Researcher: Which surface of the target does the binder cover?

Modeller: A mostly helical, lysine-rich patch with adjoining loop residues, on a sce7726 family protein from Enterobacterales. All structures and outcomes here are computed, with no binding measured.

Researcher: The target sequence is MDELSFKLKIANYFNETPDKIINFEYPFDYNKRRCDVLIVENDSVTAIEIKSNIDKLTNLKEQLFSYYQAFNTVYVACGDKHINEIKRIKGRFGIIYINNNEIKIVRKAKLKKTLNTRMILDMLDKTSLEKVIGIKMPTKQELIELILITYSQTEIQKIYYKTLKNKLSPIHKIFLKEKGKHITQEDIALLTLKSTRLSIN

The starting nanobody is QVQLVQSGGGLVQAGGSLRLSCAASVRTLSKYDVGWYRQAPGKQRELVADIIGFGITTYADSGKGRFTISRDNAKNTVYLQMNRLKPEDTAVYYCHAESLSDPDNSAWGQGTQVTVSS

Folding the sequences together gives this model.
């Protein structure tokens, strides 16, 4: 089972709860990483790392450390090849088991209430940060520094959830309007792009 | 505890404009998620628009392109500018503020009637 097949099953699983905004390949960790699956809710953000049968687990712990900085709940999704090894790894992450017949949560993620404020602000674009603080500055870093001294940890996390939701909601509404009974590769492609559905990257 | 006082509203002909105001007791409305909601007779209260920070805004489809939410931090006031009003915009409009740091610190304004005649 390849990565696309995992994305299709995950999208179908969460499609039954239309109040969750799903996106794919969202950049984080100062653009050094992309989150395979992102799920945005009102007061939390979930990330899912996909380990297909052809993937290696060599960097999983380093990847998870970065995930914990930006996301309240983190899951690792895997199939038969990796499930036993991943279950032996301790941590906050939950485990989603996927095969041809089923998708199920075999370990629930531990909620992380406190995120890295500097990293989550970096995930927002400069225009959004300007709207947060009400000032234009030459660099994104200057905006981040001003926000960090102006808002508390809790306030910054609320801003983060709302801003992500506002960014992703328009494309997610298109997805909901245009999807059929079964989610397709084109639906995954639509939810992978930050721009219009017609954009091919 | 935040307290909200609304002003504006009234009767207007279709195609007209109104501006609603929501003034707060607290000094830092930018630390609140502030929204305008409306409730027509026999319907549930629905979100119209909201704002966090100085300009992170969301609009419901019913008023998108016609309604603009804005904030004047010097006056500690949030506005809803409503243009090209339609009879179906007739409702009681409420502002709501919720502290970003403490969700139990929230309040509704008293409500303002907006009536759009054909």
């Amino acid at each position: 089972m390849d990565e696309l097949s995992f994305k299709l099953k995950i999208a179908n699983y969460f499609n039954e709860t239309p109040d969750k905004i799903i996106n794919f390949e969202y950049p984080f960790d100062y653009n050094k990483r992309r989150c395979d699956v992102l799920i945005v809710e009102n007061d939390s953000v979930t990330a899912i790392e996909i380990k297909s049968n052809i993937d290696k687990l060599t960097n999983l712990k380093e990847q998870l450390f970065s995930y914990y900085q930006a996301f309240n709940t983190v899951y690792v999704a895997c199939g038969d090849k990796h499930i036993n090894e991943i279950k032996r790894i301790k941590g906050r992450f939950g485990i989603i088991y996927i095969n041809n017949n089923e998708i199920k949560i075999v370990r629930k993620a531990k909620l992380k209430k406190t995120l890295n404020t500097r990293m989550i602000l970096d995930m927002l674009d400069k225009t959004s940060l300007e709207k947060v603080i009400g000032i234009k500055m030459p660099t994104k870093q200057e905006l981040i520094e001003l926000i960090l001294i102006t808002y508390s940890q809790t306030e910054i996390q609320k801003i983060y959830y709302k801003t992500l939701k506002n960014k992703l909601s328009p494309i997610h509404k298109i997805f909901l309007k245009e999807k059929g009974k079964h989610i397709t590769q084109e639906d995954i492609a639509l939810l992978t792009l930050k721009s219009t559905r017609l954009s091919i990257n | 505890q935040v307290q909200l006082v609304q002003s504006g509203g009234g009767l207007v002909q279709a195609g007209g404009s109104l501006r609603l105001s929501c003034a707060a007791s607290v000094r830092t409305l930018s630390k609140y998620d502030v929204g305008w909601y409306r409730q027509a007779p026999g319907k549930q209260r629905e979100l119209v628009a909201d704002i966090i920070g100085f300009g992170i805004t969301t609009y419901a489809d019913s008023g998108k392109g016609r309604f603009t939410i804005s904030r004047d931090n010097a006056k500690n006031t949030v506005y809803l500018q409503m243009n090209r009003l339609k009879p179906e915009d007739t409702a009681v409009y409420y502002c709501h503020a919720e502290s970003l740091s403490d969700p139990d610190n929230s309040a509704w304004g008293q409500g303002t009637q907006v009536t759009v005649s054909s």

Numbering is sequential along each chain. The starting design is our first reference. What does Leu100→Phe in its CDR3 do?

Modeller: It scores far below the reference. The binder's Leu100 lies against the target's Glu155, and with phenylalanine there is no reliable pose. A rigid ring may fit poorly against this helix.

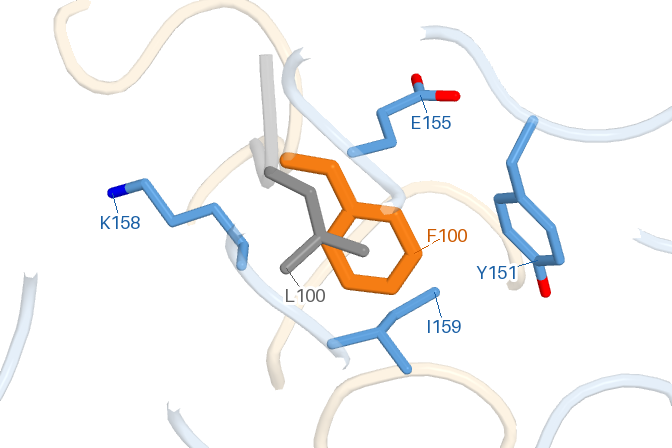
Leu100→Phe overlaid on the reference pose near Glu155 and Ile159, with the old side chain gray, the new one orange and target residues blue. Throughout, dashed lines are the polar contacts of just the one model drawn; only those that persist from model to model count as bonds in the text.

Researcher: And next door, Ser101→Asp?

Modeller: Predicted affinity is much lower. Ser101 also rests on the target's Glu155, so aspartate would bring two negative charges together. Repulsion is only an inference, since the variant's placement is uncertain.

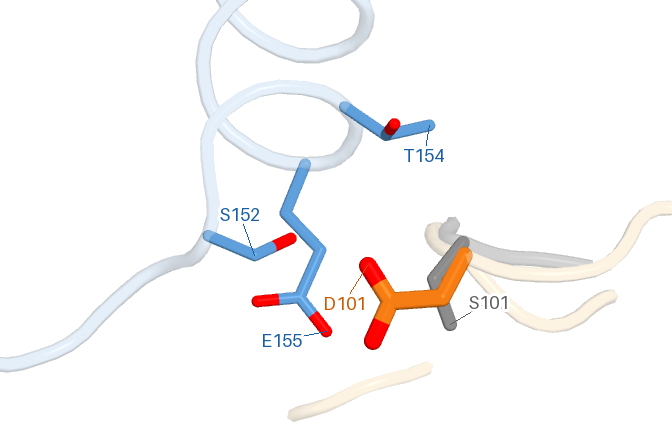
Ser101→Asp on the reference pose, near the target's Thr154 and Glu155.

Researcher: What about Phe54→Ile/Ser101→Asn?

Modeller: The modelled interaction gets much weaker, with no dependable pose. Phe54 in CDR2 covers the target's Ile133 and Gly134, and its backbone hydrogen-bonds to that of Lys131. Losing the ring could hurt, as could enlarging Ser101, but the effects can't be separated.

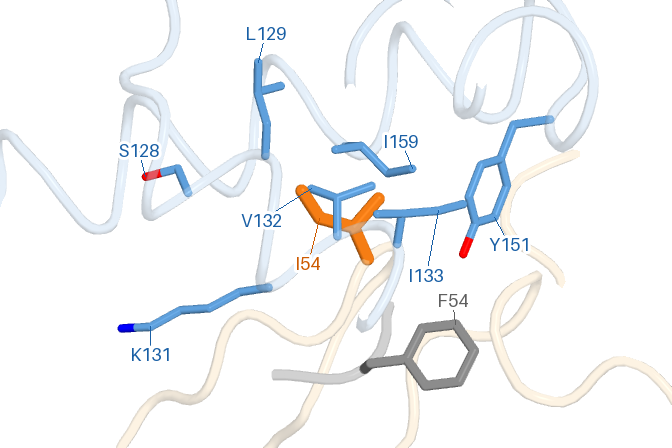
Phe54→Ile on the reference pose, near the target's Lys131, Val132 and Ile133.

Researcher: How does Asp50→Glu fare in CDR2?

Modeller: It scores far below the reference. Asp50 forms a salt bridge with the target's Lys162. Glutamate keeps the charge but loses the well-defined pose, suggesting that the acid's reach matters.

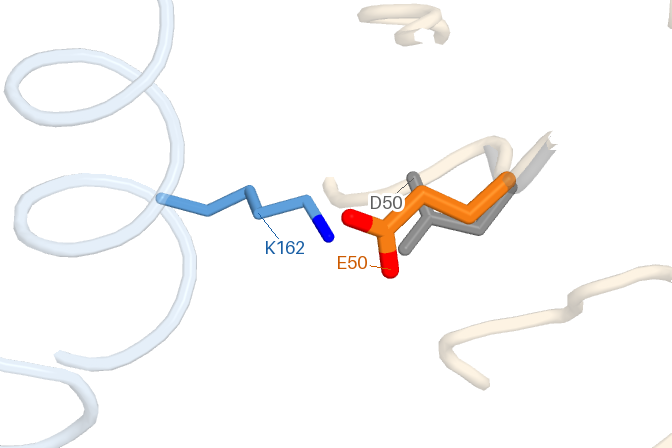
Asp50→Glu on the reference pose, beside the target's Lys162.

Researcher: The next round is Ser30→Gly/Thr57→Leu.

Modeller: Predicted affinity is lower, and the pose becomes doubtful. Ser30 in CDR1 only grazes the target's Tyr151, while Thr57 in CDR2 hydrogen-bonds to Asn166 through its backbone. Leucine could keep that bond, so the contacts offer no clear explanation.

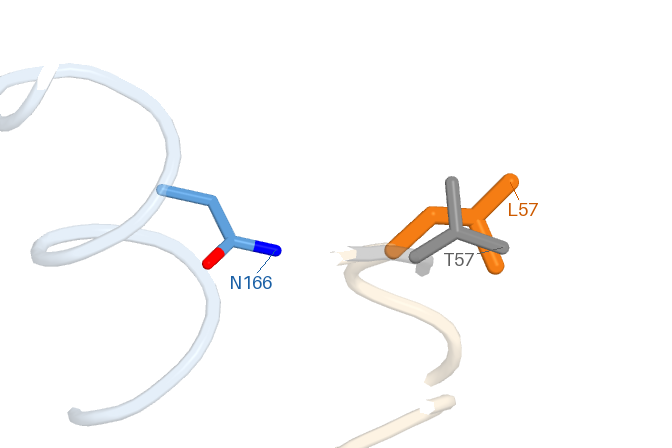
Thr57→Leu on the reference pose, beside the target's Asn166.

Researcher: And Ser30→Pro/Ile52→Asn?

Modeller: This pair scores far below the reference and has no convincing placement. Ile52 in CDR2 packs against the target's Ile159 and Lys162, where asparagine would offer less nonpolar surface. Proline could also distort CDR1, so either may be responsible.

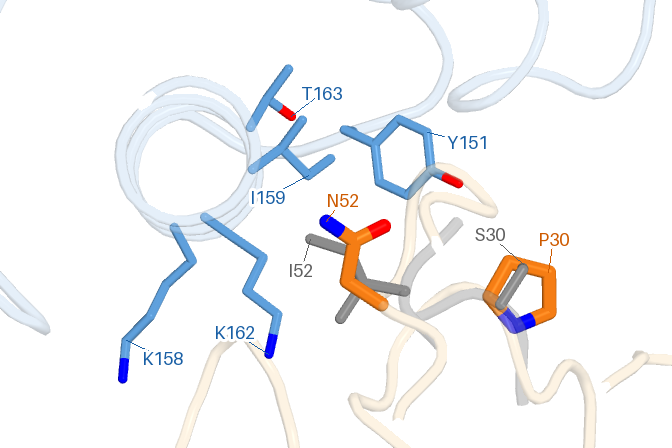
Ser30→Pro/Ile52→Asn on the reference pose, with the target's Tyr151, Ile159 and Lys162.

Researcher: What happens with Leu100→Arg?

Modeller: The modelled interaction gets far weaker. Arginine might pair with the target's Glu155, which leucine packs against, but no firm pose emerges. Its length, or repulsion from the target's nearby Lys158, could interfere.

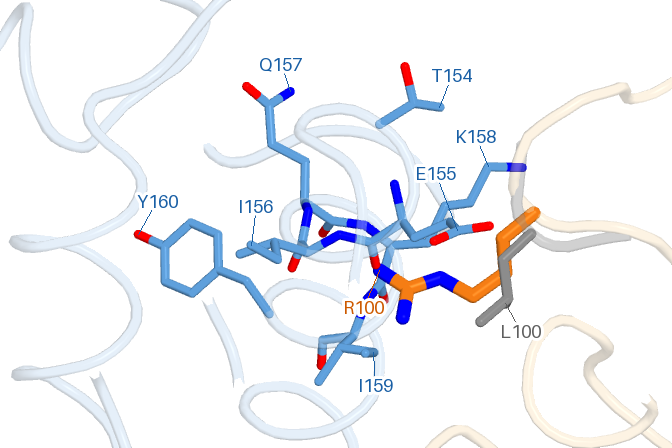
Leu100→Arg on the reference pose, near the target's Glu155, Lys158 and Ile159.

Researcher: How about Asp33→Arg/Phe54→Leu?

Modeller: Predicted affinity is far lower, and the placement is unreliable. Asp33 in CDR1 forms a salt bridge with the target's Lys162, which arginine would probably repel. The ring over Ile133 and Gly134 goes too, so the cause remains open.

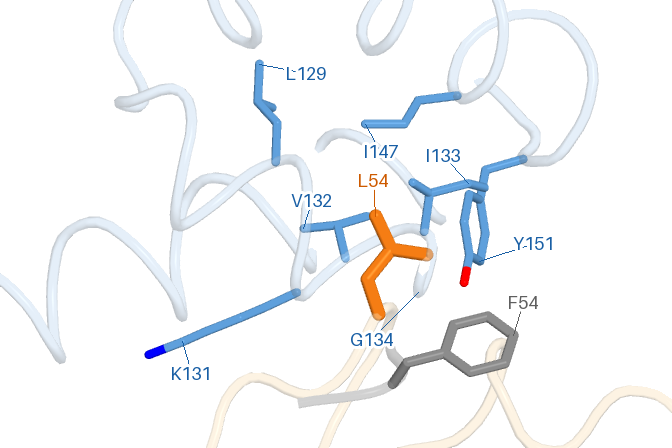
Phe54→Leu on the reference pose, near the target's Val132, Ile133 and Gly134.

Researcher: And Leu100→Val?

Modeller: It scores below the reference, though by less than the phenylalanine and arginine variants. The pose is again uncertain. Valine stays nonpolar but may be too short to reproduce leucine's packing on the target's Glu155.

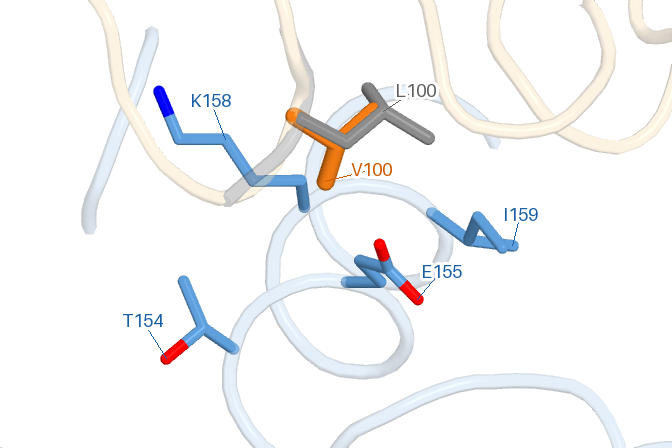
Leu100→Val on the reference pose, near the target's Glu155 and Ile159.

Researcher: What does Ser30→His do?

Modeller: The modelled interaction gets stronger, and this becomes the reference. Where serine hardly reached the target's Tyr151, histidine packs against it. Its ring probably adds useful contact with the aromatic side chain.

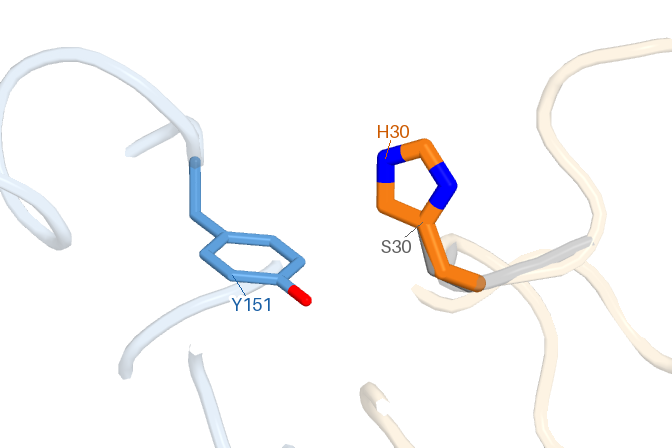
Ser30→His beside the target's Tyr151.

Researcher: From there, Tyr59→Gln/Leu100→Asn?

Modeller: The pair scores far below the new reference, with no trustworthy pose. Tyr59 in CDR2 only brushes the target's Lys173, whereas Leu100 now packs on Glu155, Lys158 and Ile159. Earlier rounds make losing leucine the likelier cause, though this one doesn't isolate it.

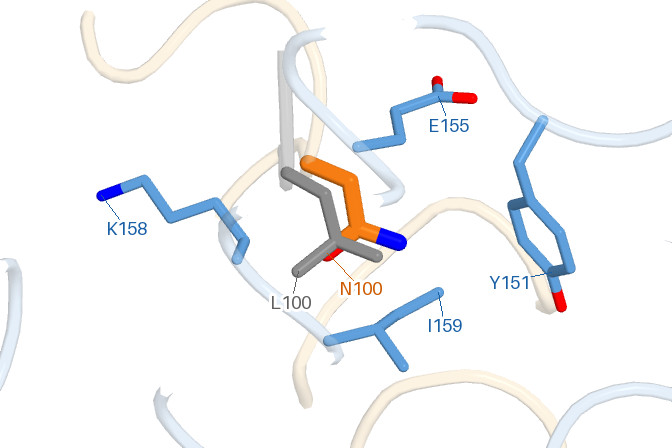
Leu100→Asn on the reference pose, near the target's Glu155, Lys158 and Ile159.

Researcher: What about Thr58→Ser in CDR2?

Modeller: Predicted affinity is about the same, so the reference keeps threonine. Both side chains make only marginal contact with the target's Lys162 and Asn166, so the methyl group seems dispensable. The binder's Phe54 gains a backbone hydrogen bond to Val132, without evident benefit.

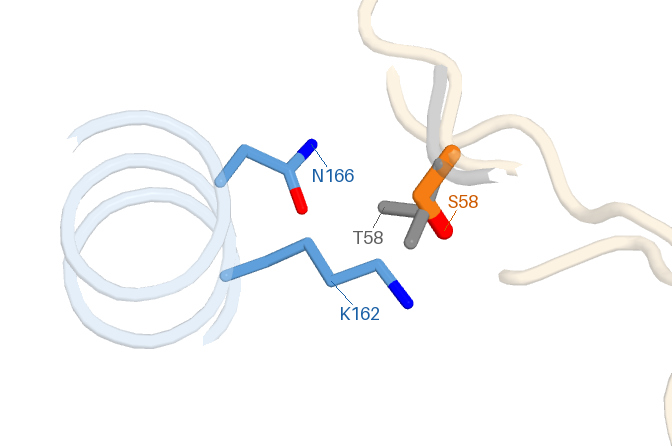
Thr58→Ser near the target's Lys162 and Asn166.

Researcher: And Leu100→Tyr?

Modeller: The modelled interaction gets much weaker. Leucine's packing on the target's Glu155, Lys158 and Ile159 gives way to an unresolved pose. As with phenylalanine, the ring may be the wrong shape.

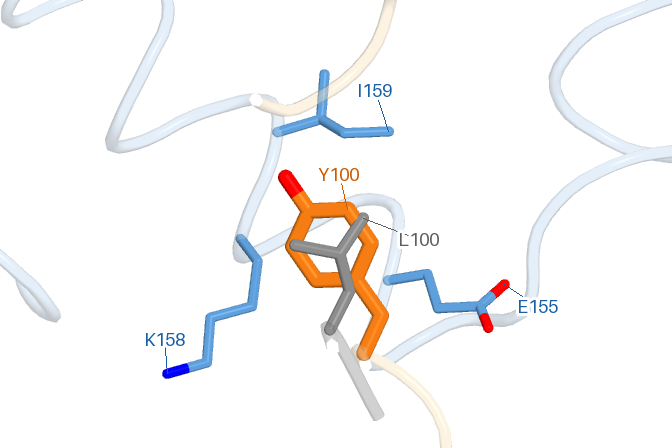
Leu100→Tyr on the reference pose, near the target's Glu155, Lys158 and Ile159.

Researcher: How does Ile52→Arg compare?

Modeller: It scores far below the reference and cannot be placed with confidence. A long, positive side chain replaces compact packing on the target's Ile159 and Lys162, plausibly crowding the site and repelling the lysine.

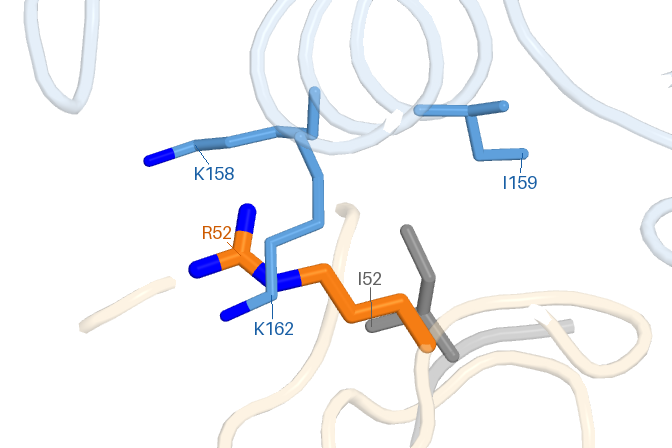
Ile52→Arg on the reference pose, near the target's Lys158, Ile159 and Lys162.

Researcher: What about Asp33→Glu?

Modeller: Predicted affinity is higher, and the edit joins Ser30→His in the reference. The salt bridge with the target's Lys162 persists. The binder's His30 gains a backbone hydrogen bond to Tyr151, and Phe54 now packs on Val132 and hydrogen-bonds to it, backbone to backbone. The longer acid may let the loops settle more closely.

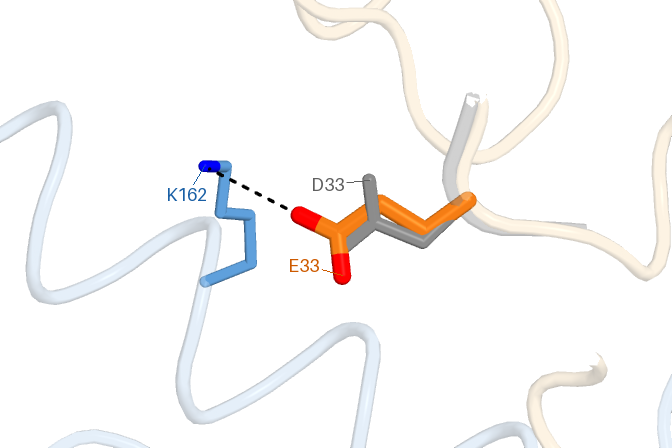
Asp33→Glu beside the target's Lys162.

Researcher: And Ile56→Val/Glu98→Ser?

Modeller: It scores above the reference, and both edits are kept. In CDR2, valine retains packing on the target's Lys131 and Val132 but gives up Ser128. In CDR3, Glu98 had only a faint contact with Lys158 by this stage, and serine has no lasting target contact. The binder's Phe54 gains packing on Tyr151. Smaller side chains may ease the fit, but neither edit can be credited alone.

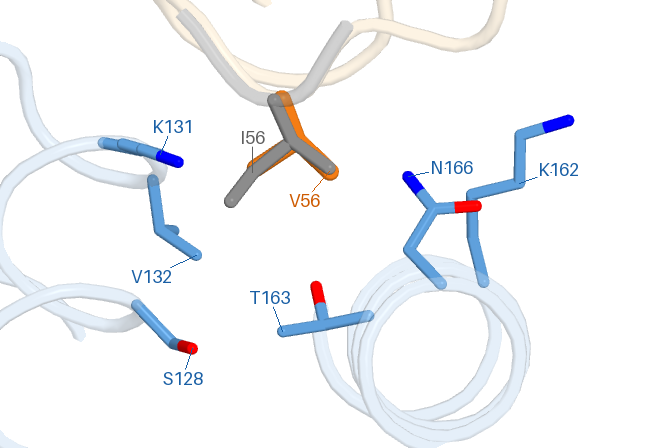
Ile56→Val near the target's Ser128, Lys131 and Val132.

Researcher: Which design is best overall?

Modeller: The one carrying Ser30→His/Asp33→Glu/Ile56→Val/Glu98→Ser. It scores far above the start, and its predicted interface is confident.

Its sequence is QVQLVQSGGGLVQAGGSLRLSCAASVRTLHKYEVGWYRQAPGKQRELVADIIGFGVTTYADSGKGRFTISRDNAKNTVYLQMNRLKPEDTAVYYCHASSLSDPDNSAWGQGTQVTVSS

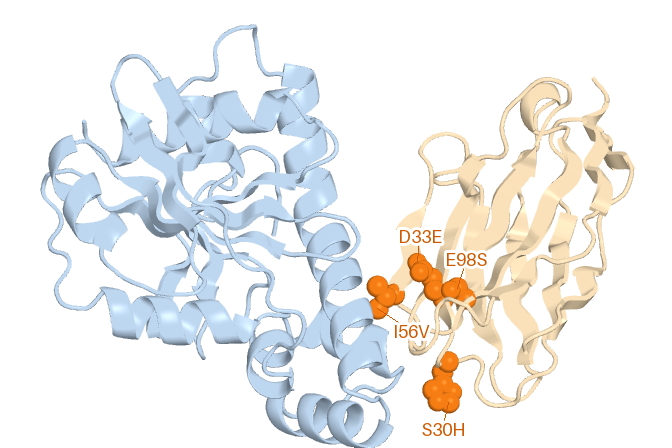
The final complex, with the target pale blue, the binder pale orange and side chains that differ from the start as orange spheres.

Researcher: So what does this target want from a binder?

Modeller: The predictions favor two acids at the target's Lys162, glutamate at binder position 33 and aspartate at 50, with nonpolar Ile52 against Ile159 and Lys162. They favor Leu100 on the target's Glu155 and Ile159, small neutral Ser101 beside it, and histidine at 30 against Tyr151.

The best model also lays the binder's Phe54 across the target's Val132, Ile133, Gly134 and Tyr151, with compact Val56 nearby, though neither position is edited alone. Hydrogen bonds from the binder's Phe54, Gly55, Thr57 and Thr58 reach Val132, Lys131 and Asn166. Its Lys31 and Asp61 form salt bridges with Glu155 and Lys173, but are untested. Position 58 tolerates serine, and 98 appears not to need an acid.

The predictions argue against a longer acid at 50, arginine at 52, aspartate at 101, and aromatic, positive or shorter replacements for Leu100.